Target, the small subunit of N,N-dimethylformamidase from Burkholderiales: MYEIQPEDAELLKHFRTTTTKNRPLKLNRLLNRLRMEPMAGKQVIVCTKPYSEYAIGRLGEGRGDPVELAPQRYAKLADAQWALLKIRWAIHSPYPWPSDLD

Starting binder, a 119-residue nanobody: QLQLVESGGGLVQAGGSLRLSCTASGRTESMGWFRQGPGKEREFVALIVGKGGSTYYADSVKGRFTISRDNAKNTLYLQMNSLKSEDTAVYYCAAARRPVVFLSDLKYWGKGTRVTVSS

The two are predicted to dock like this:
Amino acid sequence: MYEIQPEDAELLKHFRTTTTKNRPLKLNRLLNRLRMEPMAGKQVIVCTKPYSEYAIGRLGEGRGDPVELAPQRYAKLADAQWALLKIRWAIHSPYPWPSDLD
Amino acid sequence: QLQLVESGGGLVQAGGSLRLSCTASGRTESMGWFRQGPGKEREFVALIVGKGGSTYYADSVKGRFTISRDNAKNTLYLQMNSLKSEDTAVYYCAAARRPVVFLSDLKYWGKGTRVTVSS
Repeated sequence: MYEIQPEDAELLKHFRTTTTKNRPLKLNRLLNRLRMEPMAGKQVIVCTKPYSEYAIGRLGEGRGDPVELAPQRYAKLADAQWALLKIRWAIHSPYPWPSDLD
Repeated sequence: QLQLVESGGGLVQAGGSLRLSCTASGRTESMGWFRQGPGKEREFVALIVGKGGSTYYADSVKGRFTISRDNAKNTLYLQMNSLKSEDTAVYYCAAARRPVVFLSDLKYWGKGTRVTVSS
């Protein structure tokens, strides 16, 4: 399992300016580590209105259990993805979110 | 453990304003307000997340209520303007030590302060 390093915080700034096609290998490795968790309690993006509204959800303990939604709604998928990254960083990293990225 | 103490509740006429406070006994990262009206389930009012201070509101209060915090005083505020009879409730402060966005992660709760809005 990749162990998150203090220097990895510098990679976060590239998240919004890259796509899955052109991300640096170090950023992809970090993103894969931030996604490593059991399906129970896993954070996901939920489309609450087609193409127009997104929320962050948390999967339940088993298949068919309700998804808990956080209260925020996002008009753009990219903003929901950014918010989810911040949550995953807070869960998996011992390091604070860089204040200059807000 | 972390203690949360609400204050500022009272009787106010419709159209009026009231400011609630909640003082925490230690550091918090997320804090929020909830309310429970007579015969109703507790409902979300507002949340402020992390040091960046991102704020979120229930639709029923958006534009009328403002959540804020003073980190130096460990105090959360709710400014309630244009109050309506349906805002009558016990208002609860809640908090987490981590920056959480899921309401079920708010594990620390105050005992509440009563707000009554008369017509």

Residues are numbered sequentially along each chain, not by an antibody scheme. The site spans target strands (Q43, I56 to R58), a loop (E68 to Q72) and a helix carrying I87. The binder meets it mainly through CDR3 residues 101 to 105, with D105 forming a salt bridge to target R58. Binder F44 and Y56 rest on target P71 and Q72, respectively. All structures and binding outcomes here are computed rather than measured.

Each round makes one substitution in the baseline, the best design so far.

## Round 1: F102E

Q: Does the F102E variant retain less predicted affinity than the baseline?

A: Yes, far less. Binder F102 lies across target Q43, I56 to R58 and E68 to A70, whereas the glutamate variant cannot be placed reliably. A negative charge beside target E68 is a plausible cause.

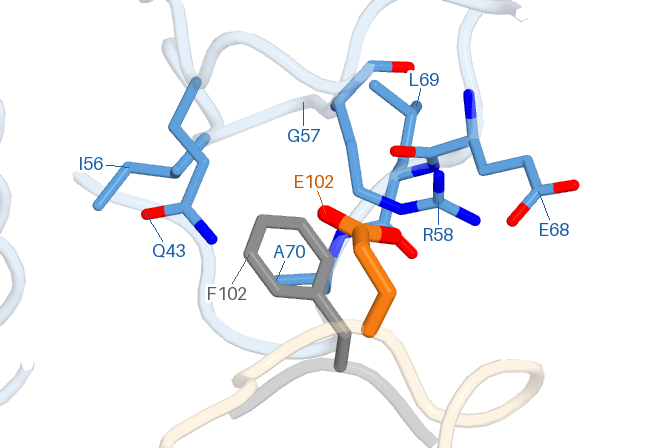
F102E, with the old side chain gray, the new one orange, and target residues including Q43, R58 and E68 blue. These views use one predicted model apiece and draw its polar contacts as dashes; the discussion ignores those that don't recur across predictions.

## Round 2: F102Q

Q: True or false: F102Q is predicted to favor binding.

A: True, and it becomes the baseline. Glutamine touches fewer residues than phenylalanine, but stays against target R58 and E68 and hydrogen-bonds to Q43 and the E68 backbone. Binder P99 gains contact with target I91, while binder S104 loses its hydrogen bond to target R58. A neutral amide seems to suit this polar patch.

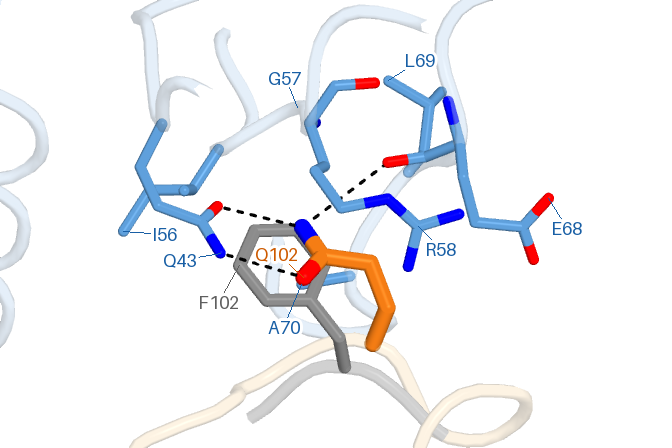
F102Q beside target Q43, R58 and E68.

## Round 3: P99K

Q: Can you tell me whether P99K weakens predicted binding?

A: Yes, greatly. Binder P99 rests on A90 and I91 of the target helix, and with lysine no dependable complex emerges. Proline probably supplies both a compact nonpolar surface and a restraint on CDR3.

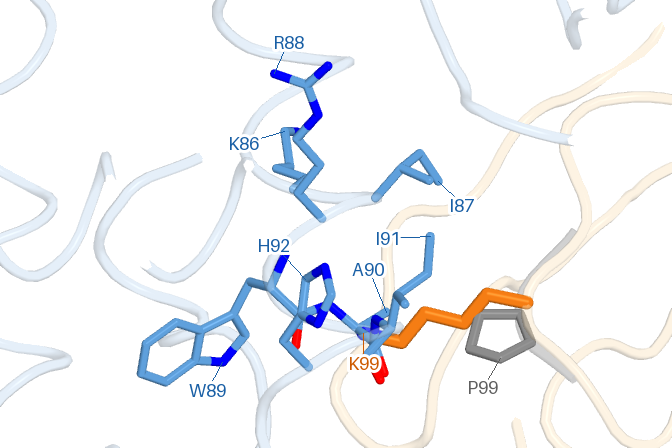
P99K laid onto the earlier design's pose, near target I87, A90 and I91.

## Round 4: V101Y

Q: Is V101Y worth pursuing for binding?

A: No, it is predicted to bind far worse. Binder V101 sits against target A70 and I87, while the tyrosine variant finds no convincing fit. A large ring with a polar tip may be too much for this nonpolar spot.

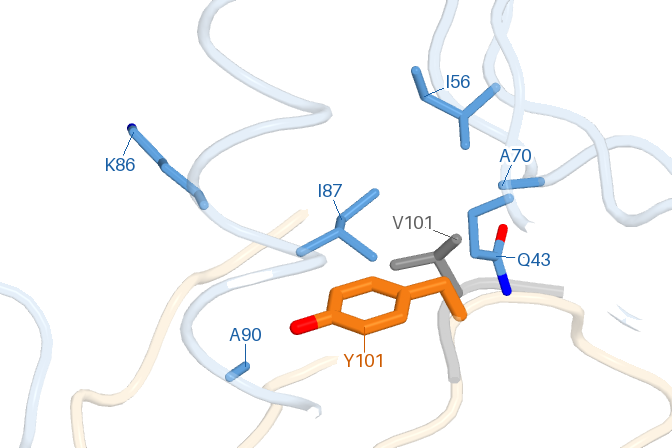
V101Y near target I56, A70 and I87.

## Round 5: V101I

Q: Does V101I leave the binder with less predicted affinity?

A: No, it holds more, and the substitution is kept. Isoleucine preserves valine's contacts with target A70 and I87 and also reaches Q43 and I56. One extra carbon apparently fills spare room without crowding it.

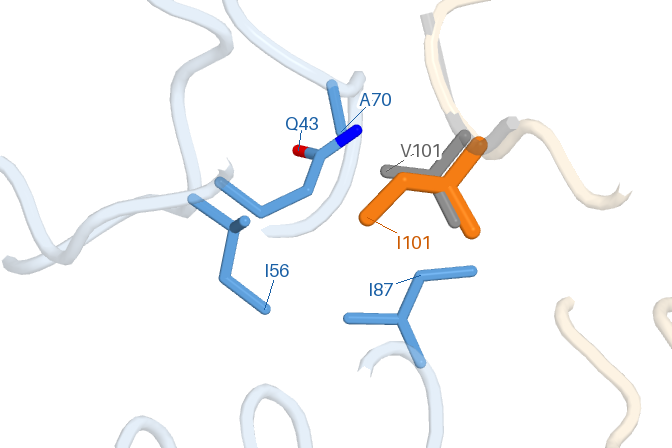
V101I among target Q43, I56, A70 and I87.

## Round 6: I101L

Q: True or false: relative to the baseline, I101L favors modelled binding.

A: True, so the baseline now carries L101 and Q102. Leucine keeps target I56 and I87 but gives up Q43 and A70. The contacts alone do not explain the gain; perhaps branching farther from the backbone fits the two isoleucines more comfortably.

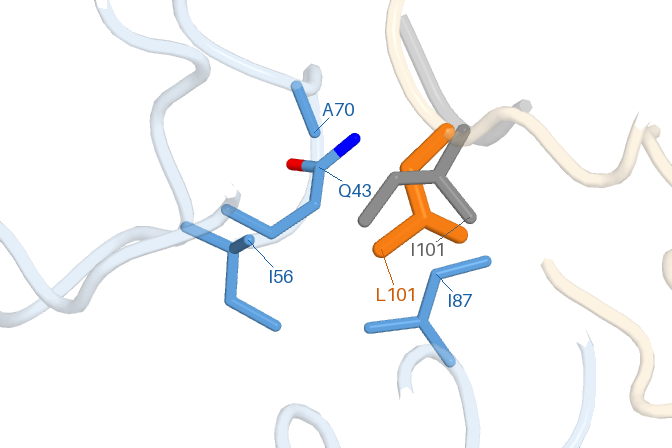
I101L with target Q43, I56, A70 and I87.

## Round 7: Q102F

Q: Would you expect Q102F to make this a weaker binder?

A: Yes, it is predicted to be much weaker. Phenylalanine regains its broad footprint, and binder S104 gains hydrogen bonds to target R58 and E68. However, glutamine's hydrogen bonds disappear, binder K51 leaves target P94, and binder P99 leaves target I91. Wider coverage does not appear to repay those losses.

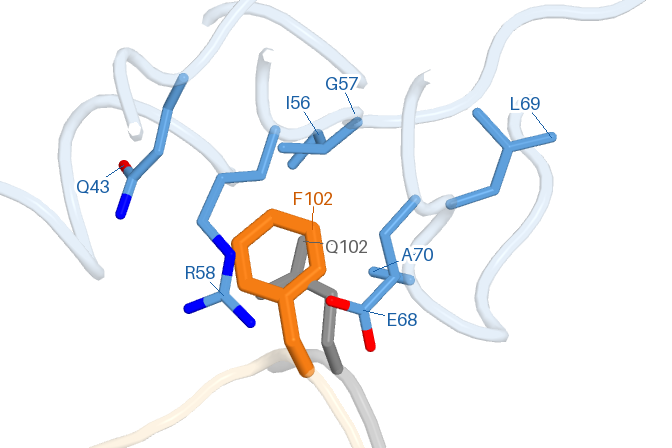
Q102F against target Q43, I56 to R58 and E68 to A70.

## Round 8: G53R

Q: Is the G53R variant worth taking further?

A: No, its computed binding is worse. Binder G53, in CDR2, has no lasting target contact. Arginine reaches target W97 and S99, but binder K51 loses target P94, suggesting that the new contacts come at the cost of shifting CDR2.

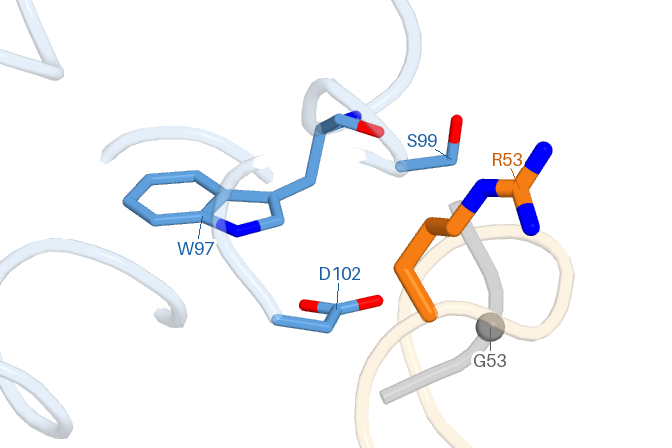
G53R near target W97, S99 and D102.

## Round 9: P99M

Q: Does the P99M variant retain less modelled affinity than the baseline?

A: Yes, much less. Proline's fit against target A90 and I91 gives way to an uncertain placement of the binder. Since nonpolar methionine fares badly as lysine does, ring shape or rigidity probably matters more than simply avoiding charge.

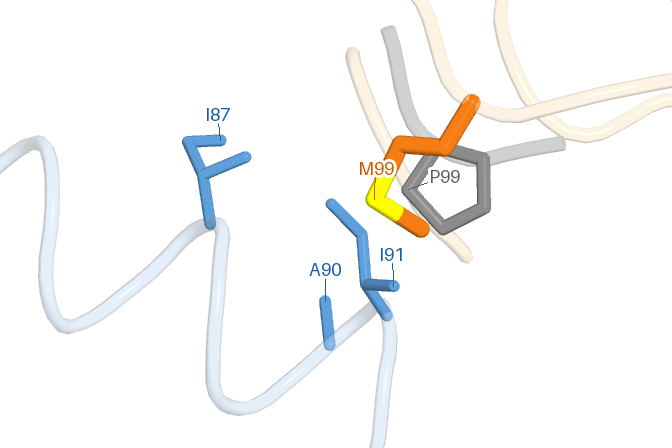
P99M beside target I87, A90 and I91.

## Round 10: V100W

Q: True or false: V100W is expected to favor binding.

A: False; it is expected to disfavor binding strongly. Binder V100 only grazes target I87, yet tryptophan leaves no trustworthy bound arrangement. A light contact need not mean free space, and the bulky ring may distort CDR3.

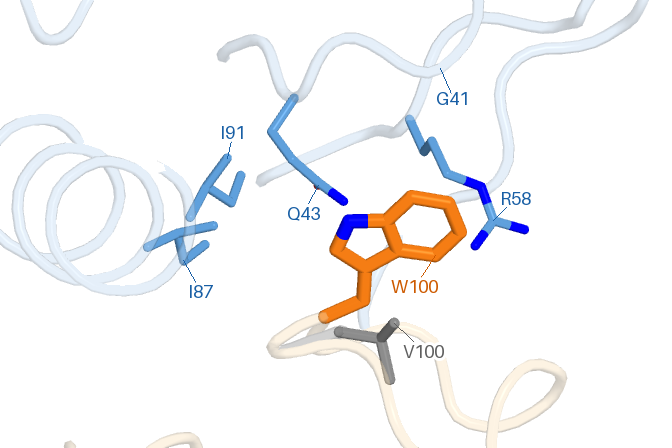
V100W near target Q43, R58, I87 and I91.

## Round 11: G52Y

Q: Could you say whether G52Y weakens modelled binding?

A: Yes, by a wide margin. Binder G52 brushes target P96 and W97. Tyrosine settles on P96, but binder K51 loses its contact with target P94. Added bulk may push CDR2 out of position.

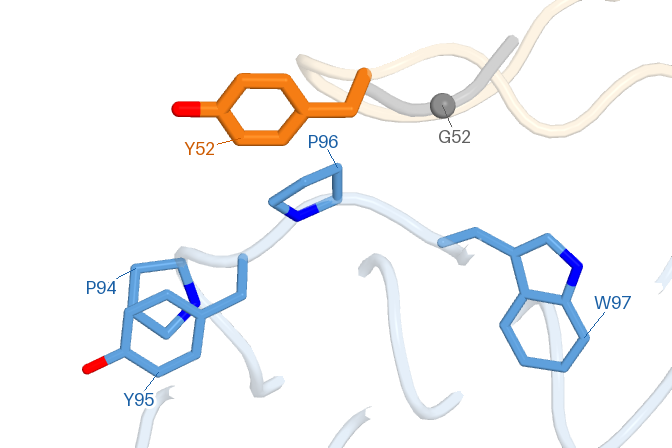
G52Y alongside target P94 to W97.

## Round 12: Y56D

Q: Is Y56D worth pursuing?

A: No, it is predicted to bind worse. Binder Y56 leans on target Q72, whereas aspartate only skims P71 and Q72. The short, charged side chain probably cannot replace the ring's packing surface.

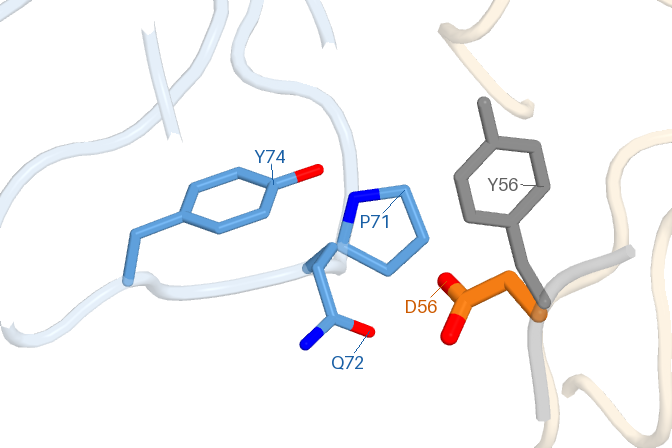
Y56D near target P71, Q72 and Y74.

## Round 13: Q102L

Q: Does Q102L leave less predicted affinity than the baseline has?

A: Yes, far less, and the binder's position becomes uncertain. Leucine is close to glutamine in size but cannot make its hydrogen bonds to target Q43 and the E68 backbone, which supports a role for the amide itself.

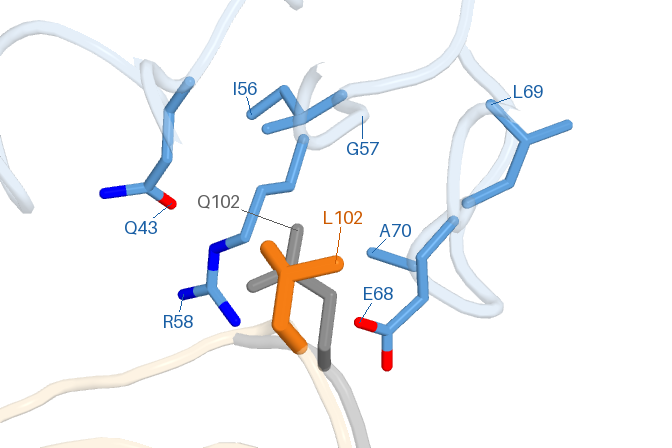
Q102L beside target Q43, R58 and E68.

## Round 14: Y56E

Q: True or false: Y56E favors computed binding.

A: False; it sharply disfavors it. With the ring that rests on target Q72 removed, no reliable complex is obtained. Taken with aspartate, this suggests that an acidic side chain is a poor stand-in for tyrosine here.

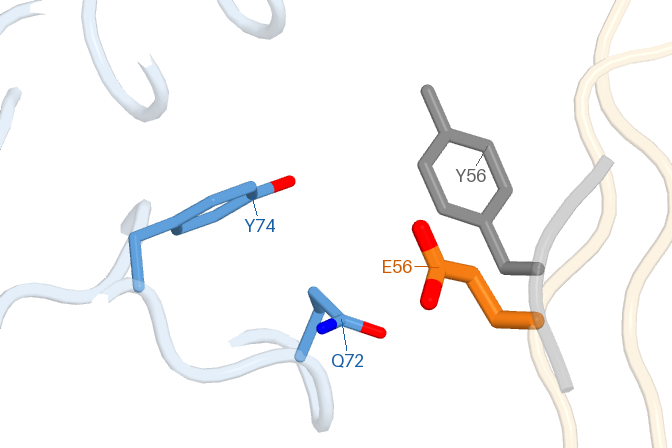
Y56E near target Q72 and Y74.

## Round 15: G52A

Q: Can you tell me if G52A makes this a weaker binder?

A: Yes, far weaker in the prediction. Glycine lightly touches target P96 and W97, and alanine only W97, a difference too small to explain the drop. As tyrosine also suffers, CDR2 may need a backbone turn or close approach that glycine allows.

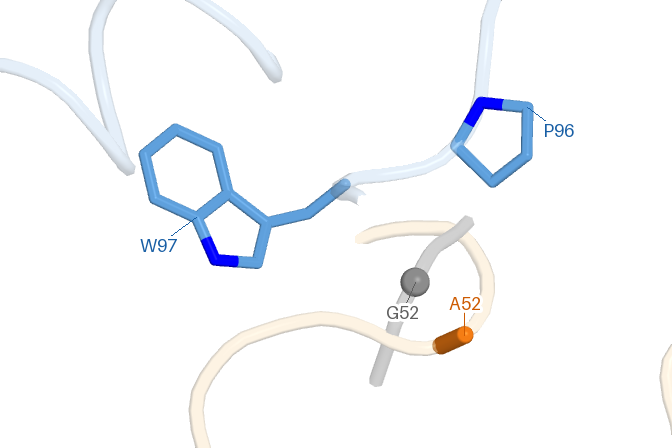
G52A next to target P96 and W97.

## Round 16: K51Y

Q: Is the K51Y variant worth pursuing for binding?

A: No, modelled binding is worse. Binder K51 lies along target P94 and P96, while tyrosine makes only glancing contact with P96. Lysine's flexible carbon chain may follow these prolines better than a rigid ring can.

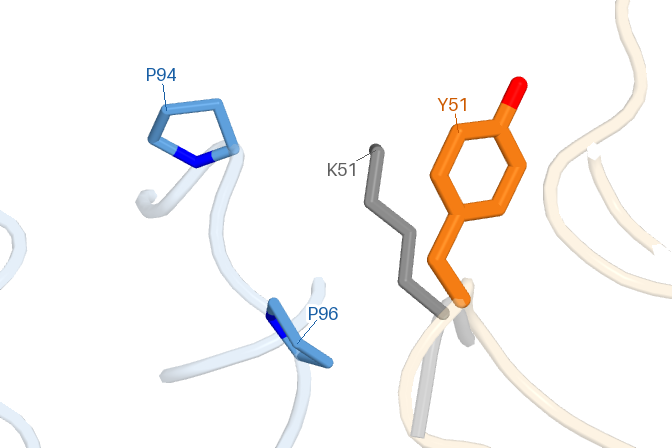
K51Y beside target P94 and P96.

## Round 17: L103I

Q: Does the L103I variant retain less computed affinity?

A: Yes, it retains less. Leucine sits on target P71, whereas isoleucine merely brushes target E68. Binder L101 and Q102 gain contact with target A70, and binder S104 gains a backbone hydrogen bond with target E68, but these apparently do not offset leaving P71.

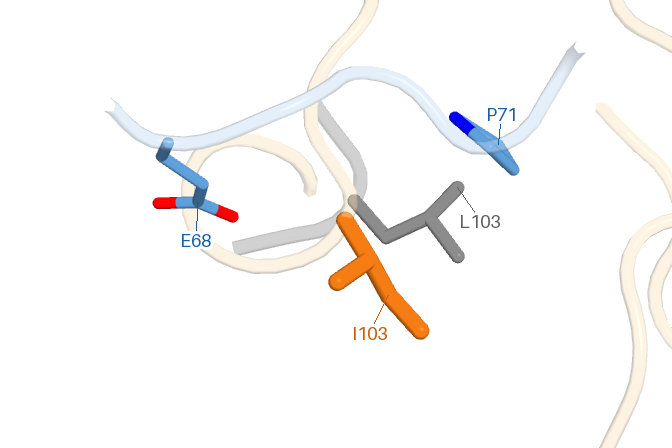
L103I near target E68 and P71.

## Round 18: Y56W

Q: True or false: relative to the baseline, Y56W favors predicted binding.

A: False; it disfavors it. Tryptophan trades target Q72 for K86 and I87 on the helix. Binder T55 adds a backbone hydrogen bond with target K86, and binder Q102 reaches target A70. Even so, tyrosine's seat on Q72 seems more valuable.

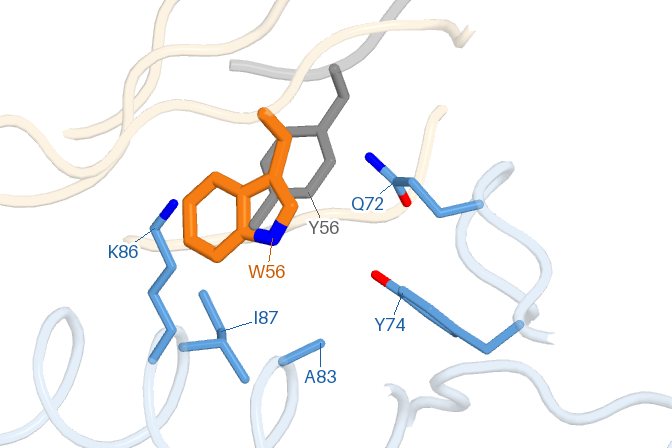
Y56W among target Q72, Y74, K86 and I87.

## Round 19: Q102E

Q: Would you say that Q102E weakens predicted binding?

A: Yes, severely, leaving no well-defined complex. Glutamine hydrogen-bonds to target Q43 and the E68 backbone. Glutamate has nearly the same shape, so the likely causes are its lack of a side-chain hydrogen-bond donor and its charge beside target E68.

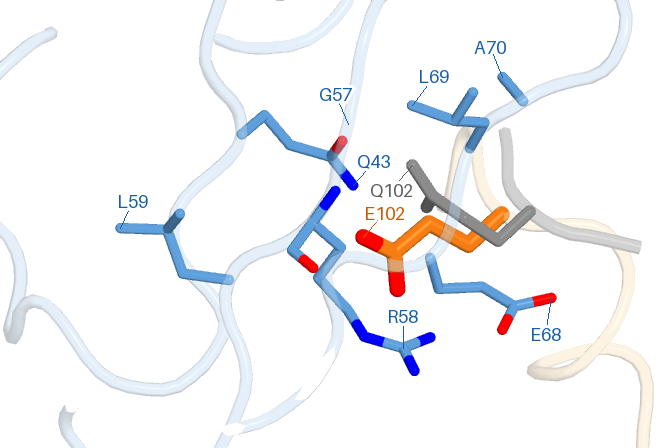
Q102E laid onto the earlier design's pose, near target Q43, R58 and E68.

## What the target wants

The best design comes from round 6. It carries V101L/F102Q relative to the start and is predicted to bind far better, with moderate confidence in the modelled interface.

Final sequence: QLQLVESGGGLVQAGGSLRLSCTASGRTESMGWFRQGPGKEREFVALIVGKGGSTYYADSVKGRFTISRDNAKNTLYLQMNSLKSEDTAVYYCAAARRPVLQLSDLKYWGKGTRVTVSS

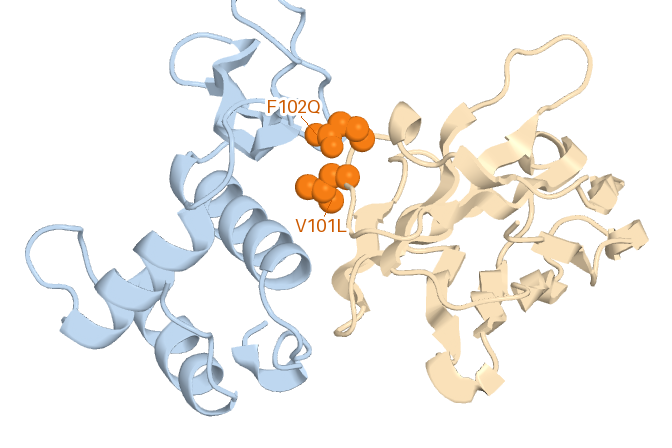
The whole final complex, with the target pale blue, the binder pale orange and the V101L/F102Q side chains as orange spheres.

The predictions favor an interface centred on CDR3. Binder position 101 does best with a medium aliphatic side chain against target I56 and I87, leucine ahead of isoleucine and then valine. Position 102 prefers glutamine, whose neutral amide bonds to target Q43 and the E68 backbone. On either side, the predictions favor binder P99 against target A90 and I91, and binder L103 against target P71.

Around this core, they favor keeping binder K51 along target P94 and P96, glycines at 52 and 53, and Y56 on target Q72. Binder F44, S104 and D105 contact target P71, E68 and R58, respectively, but are never varied, so their preferences remain open.

For predicted binding, avoid acidic residues at binder positions 56 and 102, large aromatics at 100 and 101, nonpolar replacements for Q102, and the loss of P99 or either glycine. Extra contacts alone are a poor guide, since several variants gain them and are still predicted to bind worse.